Q: How can a nanobody grip a surface that mixes greasy side chains with charged and polar ones, when every polar group it buries needs a replacement for water? The target is a DeoR family transcriptional regulator from Parabacteroides, possibly just one domain of it.

Target: MSESMTETKLTERQMKMLNLIKELPTITAKKMSETLSVSQRTVERDLSTLKNKGVLMREGKDNDGLWQILITMG

Starting nanobody: QVQLQESGGGLVQAGGSLRLSCAVSGSFSSINTVGWYRQAPGKQREFVASIDSTGVIHYRDSVKGRFTISRDNAKNTVYLQMNSLKPEDTAVYYCNAIYLDRLVGYGLYFYWGQGTQVTVSS

Backbone model:
């Protein structure tokens, strides 16, 4: 039996980003960075992290460019 | 704790079908989302399909119409029916479960299975 669990809590900023995406799925990394008062590079890094963890995807970028939240946010 | 066991992988001819299963043990009622990911050699793990606790389903564009995800709550199992398989679908397929801890600041916990090999020959 291998390691089947990775425990990671989302940061407060990452949770705020998910809430922004929920309200506006077309929101850009630039707009999120302005809203959260952090660099755009920081937001892009967080987006990559959320995608790698299976929380977020941007499939269909060539069609509509929407963020898709893959978990139930409540 | 939550444990995931994948099964159903194997070798299949192009155009064939396989059904993957992900049996979830432990605190199943707390599971927010169960999904399937895949990783081919030398590539990053990529999203395939997911189903959340309310029944909302997402698919990667390249598998839409060919793959179907479903959930059997009585058996605590999520299935991935893979039809019209192509050599490009060859990968190790991983089941993933996301547990949301609503008691303490919306902590998210990620659980991964061992993976099951799917090989599609031409």
């Amino acid at each position: 039996m291998s390691e089947s669990m990775t425990e990671t809590k989302l940061t407060e900023r990452q949770m705020k980003m998910l809430n922004l995406i929920k309200e506006l799925p077309t929101i850009t990394a630039k707009k999120m960075s302005e809203t959260l008062s952090v660099s755009q590079r920081t937001v892009e890094r967080d987006l990559s992290t959320l995608k790698n963890k299976g929380v977020l995807m941007r499939e269909g970028k060539d069609n509509d460019g929407l963020w898709q939240i893959l978990i139930t946010m409540g | 704790q939550v444990q995931l066991q994948e099964s159903g992988g194997g070798l299949v001819q192009a155009g064939g079908s396989l059904r993957l299963s992900c049996a979830v043990s432990g605190s199943f009622s707390s599971i927010n989302t169960v999904g399937w990911y895949r990783q081919a050699p030398g590539k990053q793990r990529e999203f395939v399909a997911s189903i959340d606790s309310t029944g909302v389903i997402h698919y990667r564009d390249s598998v839409k119409g060919r793959f179907t995800i479903s959930r059997d709550n009585a058996k605590n199992t999520v299935y991935l029916q893979m039809n019209s398989l192509k050599p490009e679908d060859t990968a190790v397929y991983y089941c993933n479960a996301i547990y949301l801890d609503r008691l303490v600041g919306y902590g998210l916990y990620f659980y991964w299975g061992q993976g099951t090999q799917v090989t599609v020959s031409s």

A: It has to match both shape and chemistry. All structures and outcomes here are computed, not measured in an assay. Numbering runs sequentially along each chain rather than by an antibody scheme, and edits are always to the binder. The starting design, the current lead for now, has no reliable pose, so its contacts are unknown.

Q: The first step is Phe110→Tyr in CDR3. Would the binder be predicted to hold on more firmly?

A: No, about as firmly as before. The added hydroxyl leaves the pose unresolved, and the edit is dropped.

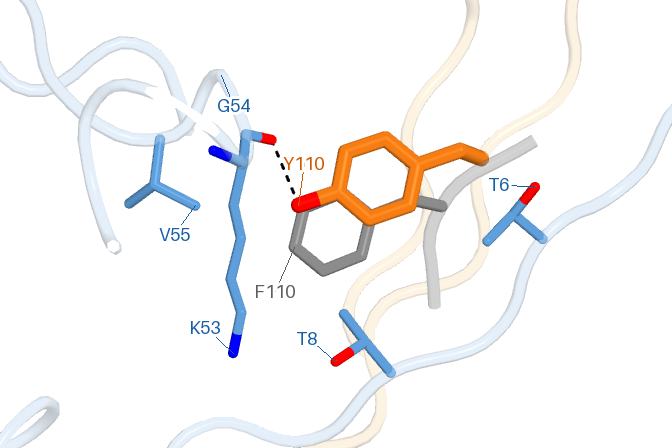
Phe110→Tyr near target Thr6, Thr8 and Lys53, with the old side chain gray, the new one orange and target residues blue. The close-ups each come from a single predicted structure, whose polar contacts are dashed; the text counts only contacts that most of the models share.

Q: How would you classify predicted binding after Ile98→Tyr, also in CDR3?

A: Decreased. There is still no trustworthy pose to explain why, and Ile98 stays.

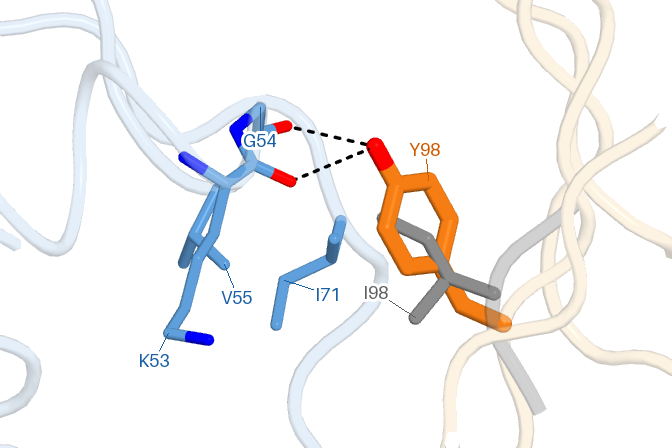
Ile98→Tyr near target Gly54, Val55 and Ile71.

Q: Should Ile98→Trp go forward?

A: No, it seems to undermine predicted binding, and no pose settles. Since both aromatics fall short, this position may lack room for a ring.

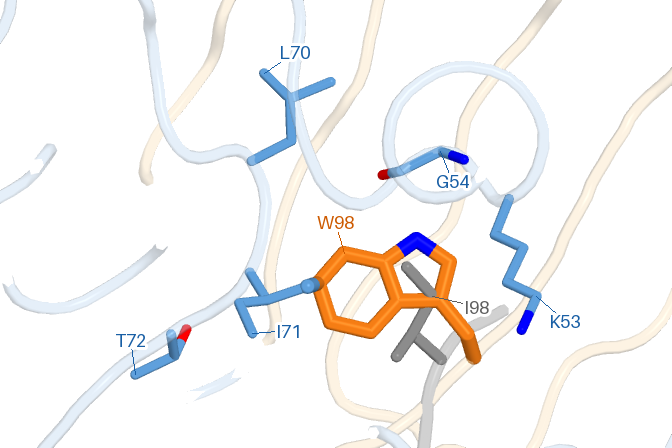
Ile98→Trp near target Gly54, Leu70 and Ile71.

Q: Does the Thr33→His variant, in CDR1, gain or lose predicted affinity?

A: It loses affinity, so Thr33 stays. The pose remains too uncertain to supply a reason.

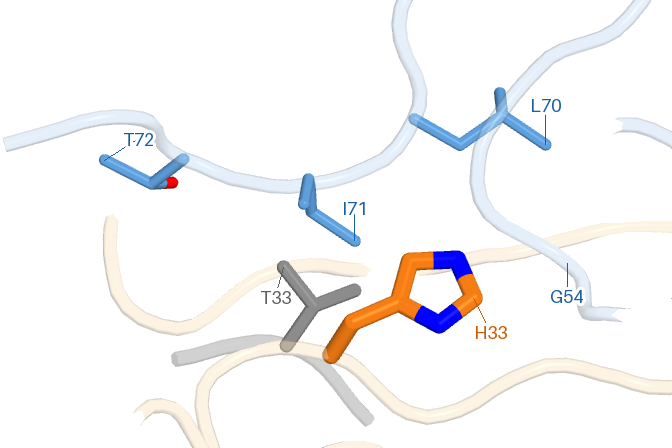
Thr33→His near target Leu70, Ile71 and Thr72.

Q: What does Tyr106→Met in CDR3 do to predicted affinity?

A: Nothing meaningful. The methionine makes no consistent contact with the target and is not kept.

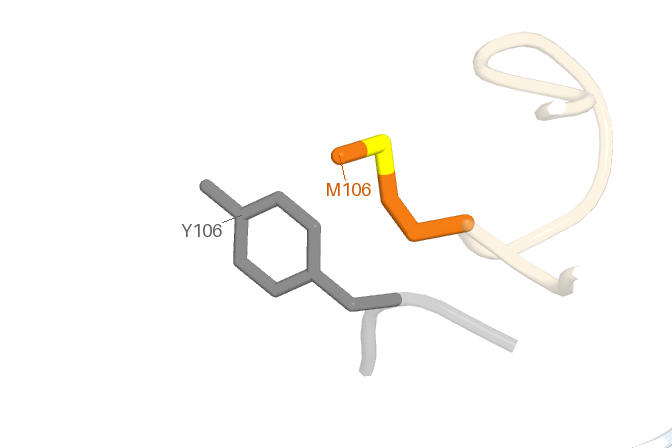
Tyr106→Met, with the old binder overlaid on the new pose and no target residue near enough to draw.

Q: With Gly107→Thr next door, would the modelled hold be firmer?

A: Yes, and this becomes the current lead. The binder now has a defined pose, with Thr107 resting against target Glu7. Replacing flexible glycine with a beta-branched residue may help CDR3 lie extended along the target's strand.

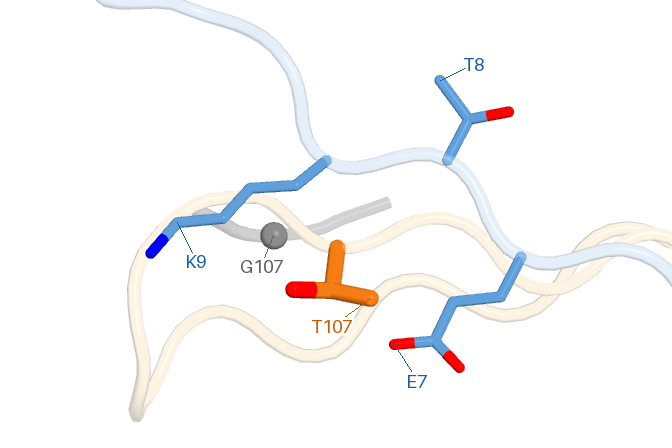
Gly107→Thr beside target Glu7, Thr8 and Lys9.

Q: Next is Asn32→Asp in CDR1. The asparagine lies against target Ile71 and Thr72 and hydrogen-bonds to the latter's backbone. How does predicted binding change?

A: It decreases, and the pose becomes uncertain again. Aspartate has nearly the same shape, but its charge may be costly to bury here. Asn32 stays.

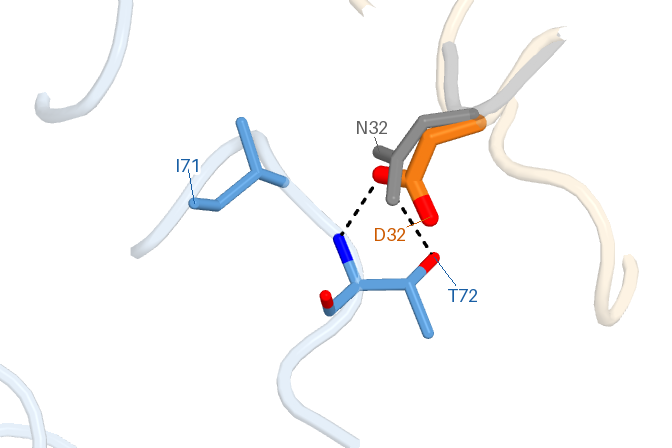
Asn32→Asp beside target Ile71 and Thr72.

Q: Binder Leu108 in CDR3 pairs its backbone with target Thr8 and touches Leu10 and Ile71. Is Leu108→Trp worth adopting?

A: It is optional, as predicted binding seems unaffected, and the current lead keeps leucine. Tryptophan makes the same contacts, so the extra bulk apparently adds little.

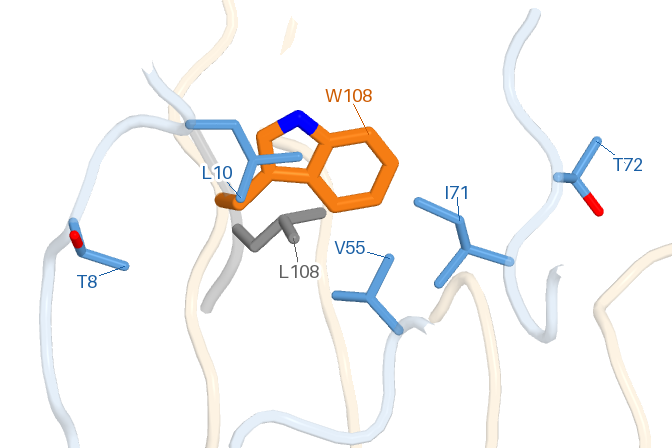
Leu108→Trp near target Thr8, Leu10 and Ile71.

Q: This step combines Asp52→Asn and His58→Phe in CDR2 with Arg102→Glu and Phe110→Leu in CDR3. Beforehand, Asp52 hydrogen-bonds to target Thr72, His58 touches target Gln68 and Leu70, and Arg102 bonds to target Met73's backbone. Phe110 pairs backbones with target Thr6 and covers Lys53, Gly54 and Val55. Is predicted affinity gained or lost?

A: It is gained, by a large margin, and all four edits enter the current lead. Asn52 and Phe58 keep their predecessors' partners, while Glu102 bonds to target Gly74's backbone instead. Leu110 retains the backbone pairing and, of the packing, only target Lys53. Binder Tyr106 also reaches target Met73. Phenylalanine may suit the greasy target Leu70 better than histidine, but no single edit can take the credit.

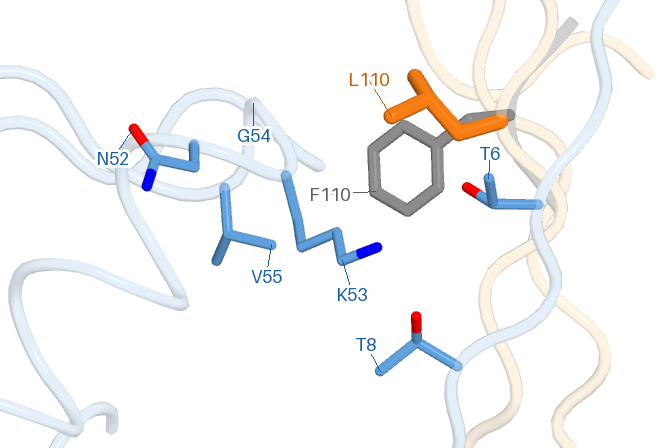
Phe110→Leu near target Thr6, Lys53 and Val55.

Q: Now take Thr54→Ser in CDR2 with Leu108→Gly, Tyr109→Arg and Tyr111→Gln in CDR3. Thr54 grazes target Thr72, Leu108 meets target Thr8 and Leu10, Tyr109 lies on target Glu7, and Tyr111 on target Met5. What happens to predicted affinity?

A: It falls sharply, no reliable pose remains, and the set is discarded. Replacing three packing side chains and loosening the backbone with glycine plausibly unseats CDR3, though the individual effects cannot be separated.

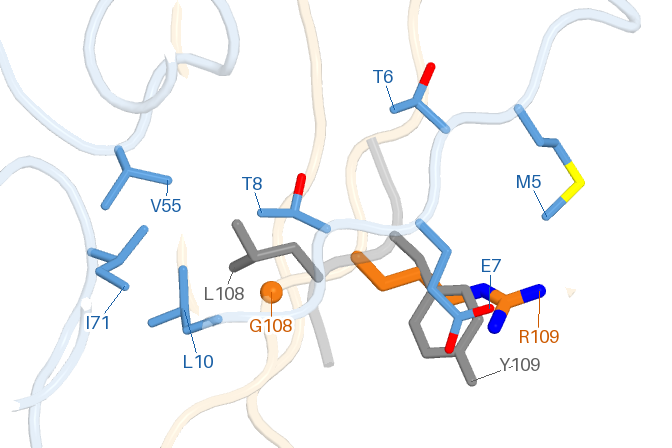
Leu108→Gly and Tyr109→Arg near target Glu7, Thr8 and Leu10.

Q: Consider Thr54→Ala, Leu100→Gln, Tyr106→Phe and Tyr109→Ala together. Thr54 and CDR3's Leu100 only brush target Thr72, and Tyr109 covers target Glu7. Tyr106 pairs backbones with target Leu10 and contacts Leu10, Met15 and Met73. Would the predicted grip be firmer?

A: No, less firm, so none is kept. Ala54 and Gln100 still brush target Thr72, Phe106 loses target Met73, and Ala109 merely skims target Thr6. Binder Asn52 gains a bond to target Leu70's backbone, but the lost packing may outweigh it.

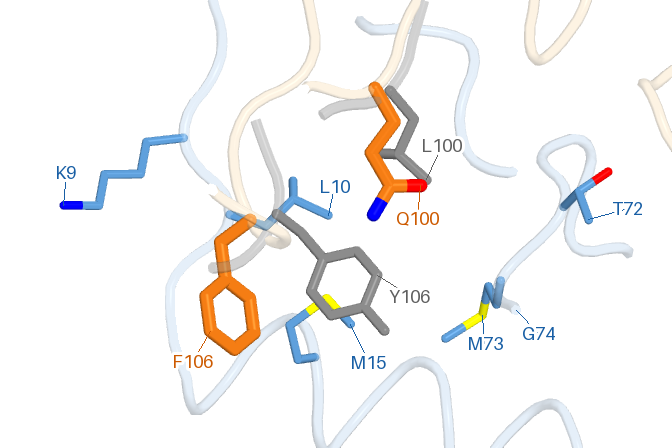
Tyr106→Phe and Leu100→Gln near target Leu10, Met15 and Met73.

Q: Asn32→Asp comes up again on the current lead, where asparagine still meets target Ile71 and Thr72. How do you classify the predicted effect on binding?

A: Decreased, so Asn32 stays. Aspartate keeps those contacts and adds a hydrogen bond to target Thr72, while binder Thr33 and Leu100 gain packing. However, binder Asn52 loses its bond to Thr72, and binder Asp61 and Tyr106 also lose contacts. Both attempts suggest that a neutral amide suits this spot better than a charge.

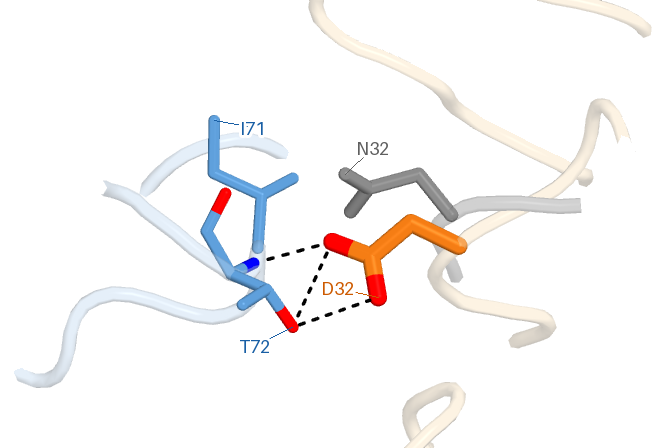
Asn32→Asp in this lead, beside target Ile71 and Thr72.

Q: Phe58 contacts target Gln68 and Leu70, and binder residues Tyr106, Tyr109 and Leu110 lie against target Leu10, Glu7 and Lys53 respectively. Should Phe58→Tyr, Tyr106→Glu, Tyr109→Asp and Leu110→Phe go forward together?

A: No, they seem to undermine predicted binding severely. Tyr58 keeps the same partners and Phe110 adds target Thr8 and Val55. But Glu106 loses the backbone pairing and only grazes target Lys9 and Leu10, Asp109 sits close to the like-charged target Glu7, and binder Asn52 releases target Thr72. The two acids are plausible causes, though neither is isolated here.

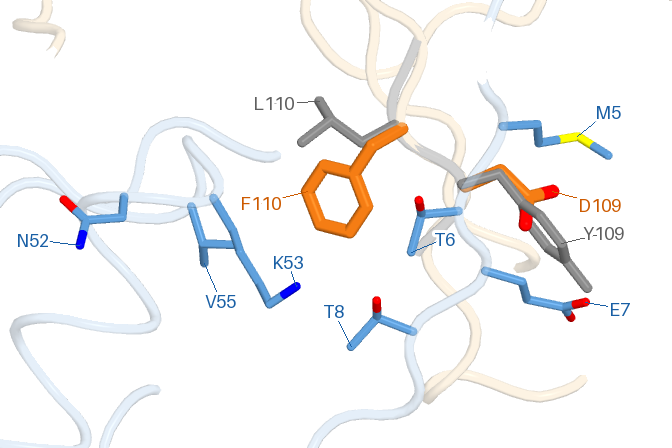
Leu110→Phe and Tyr109→Asp near target Thr6, Glu7 and Lys53.

Q: Does Tyr109→Gln alone, replacing the ring on target Glu7, gain or lose predicted affinity?

A: It loses a great deal, so Tyr109 stays. Glutamine makes only glancing contact with target Met5, Thr6 and Glu7. Binder Asn52 also loses target Thr72, and binder Tyr106 loses target Met73. The broad ring may steady the whole pose, which fits the setback in every variant that replaces it.

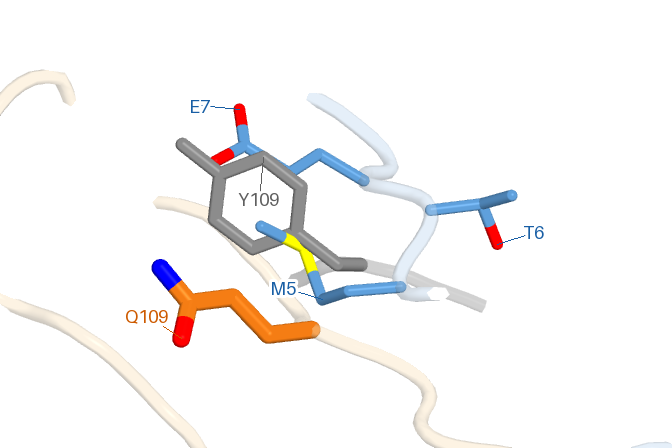
Tyr109→Gln beside target Met5, Thr6 and Glu7.

Q: Binder Leu100 hardly reaches target Thr72. What does Leu100→Phe do to predicted affinity?

A: It raises it, and the edit joins the current lead. The ring settles against target Leu10 and Ile71, probably filling hydrophobic space that leucine leaves open. Binder Glu102 gains packing with target Met73, Thr107 a hydrogen bond to target Lys9, and Leu108 packing with target Thr8. Binder Tyr106 gives up its packing on target Leu10 and Met73.

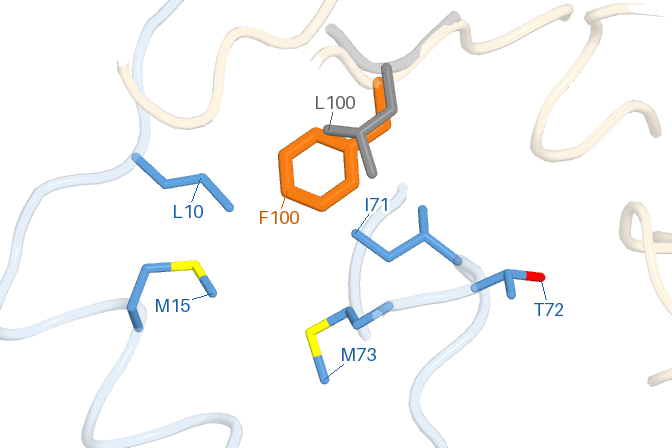
Leu100→Phe near target Leu10, Ile71 and Met73.

Q: Another step joins Phe58→Trp, Glu102→Trp, Gly105→Ile and Leu110→Ser. Phe58 sits on target Gln68 and Leu70, Glu102 meets target Met73 and Gly74, CDR3's Gly105 skims target Lys9 and Leu10, and Leu110 meets target Thr6 and Lys53. Would the modelled hold be firmer?

A: No, far weaker, and the set is dropped. The pose is no longer dependable. Three bulkier residues might crowd the interface while serine removes packing, but no contacts are available to confirm this.

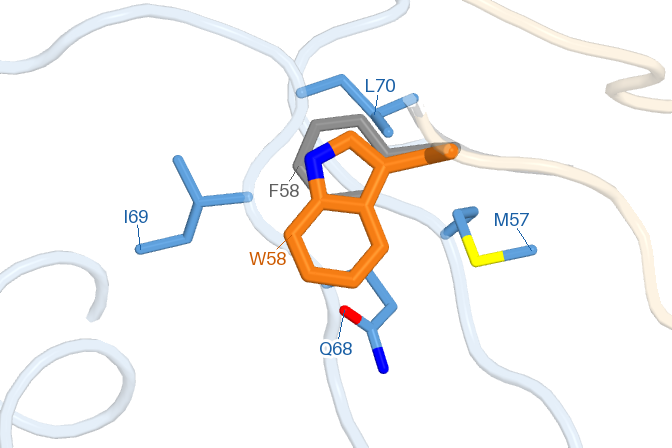
Phe58→Trp near target Met57, Gln68 and Leu70.

Q: With binder Phe100 against target Leu10 and Ile71, how would you classify predicted binding after Phe100→Tyr?

A: Essentially unchanged, so Phe100 stays. Tyrosine keeps both contacts and also reaches target Met73. The ring seems to do the useful work, with the hydroxyl merely tolerated.

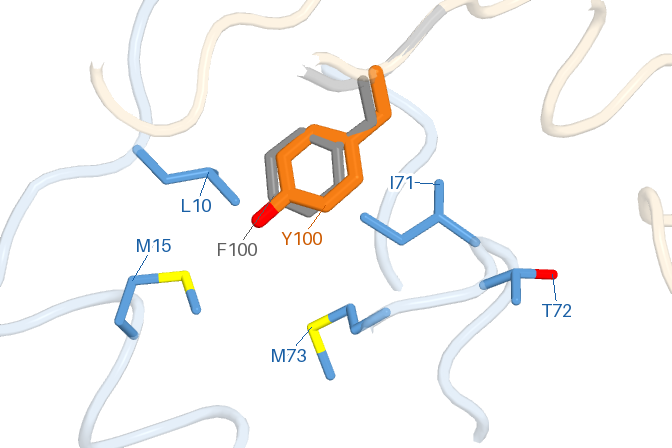
Phe100→Tyr near target Leu10, Ile71 and Met73.

Q: Which design comes out best overall?

A: The one carrying Asp52→Asn, His58→Phe, Leu100→Phe, Arg102→Glu, Gly107→Thr and Phe110→Leu. It is predicted to bind far better than the start, although its modelled interface is only moderately certain.

Final nanobody: QVQLQESGGGLVQAGGSLRLSCAVSGSFSSINTVGWYRQAPGKQREFVASINSTGVIFYRDSVKGRFTISRDNAKNTVYLQMNSLKPEDTAVYYCNAIYFDELVGYTLYLYWGQGTQVTVSS

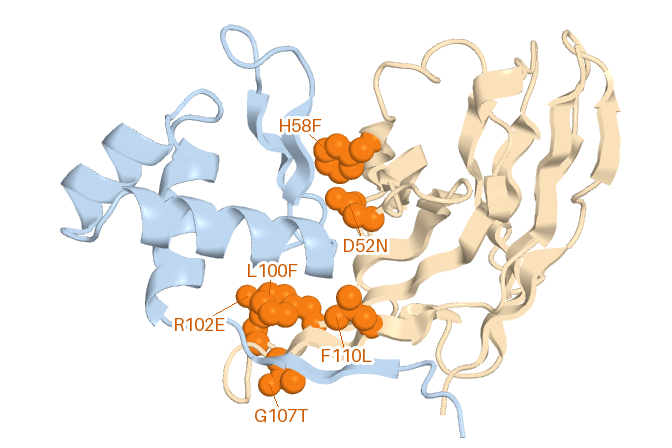
The final complex, with the target pale blue, the binder pale orange and side chains that differ from the start as orange spheres.

Q: What does this target want from a binder?

A: The predictions favor an extended CDR3 that pairs with the target's N-terminal stretch. Binder Tyr106, Leu108, Leu110 and framework Trp112 bond backbone to backbone with target Leu10, Thr8, Thr6 and Ser4 respectively. Along that run, the models prefer threonine over glycine at 107 and tyrosine at 109, both against target Glu7. Leucine or tryptophan serves at 108.

They also favor hydrophobic cover nearby: an aromatic ring at binder position 100 for target Leu10 and Ile71, with binder Phe47 and Phe58 on target Leu70. Neutral polar residues suit the neighboring backbone, where binder Asn32 bonds to target Thr72 and binder Thr33 to target Leu70.

The predictions argue against aspartate at binder position 32 and against removing the ring at 109. Aromatics at 98 and histidine at 33 also fare poorly, though only in a design without a settled pose. Evidence against acids at 106 and 109, or glycine at 108, comes solely from combined edits.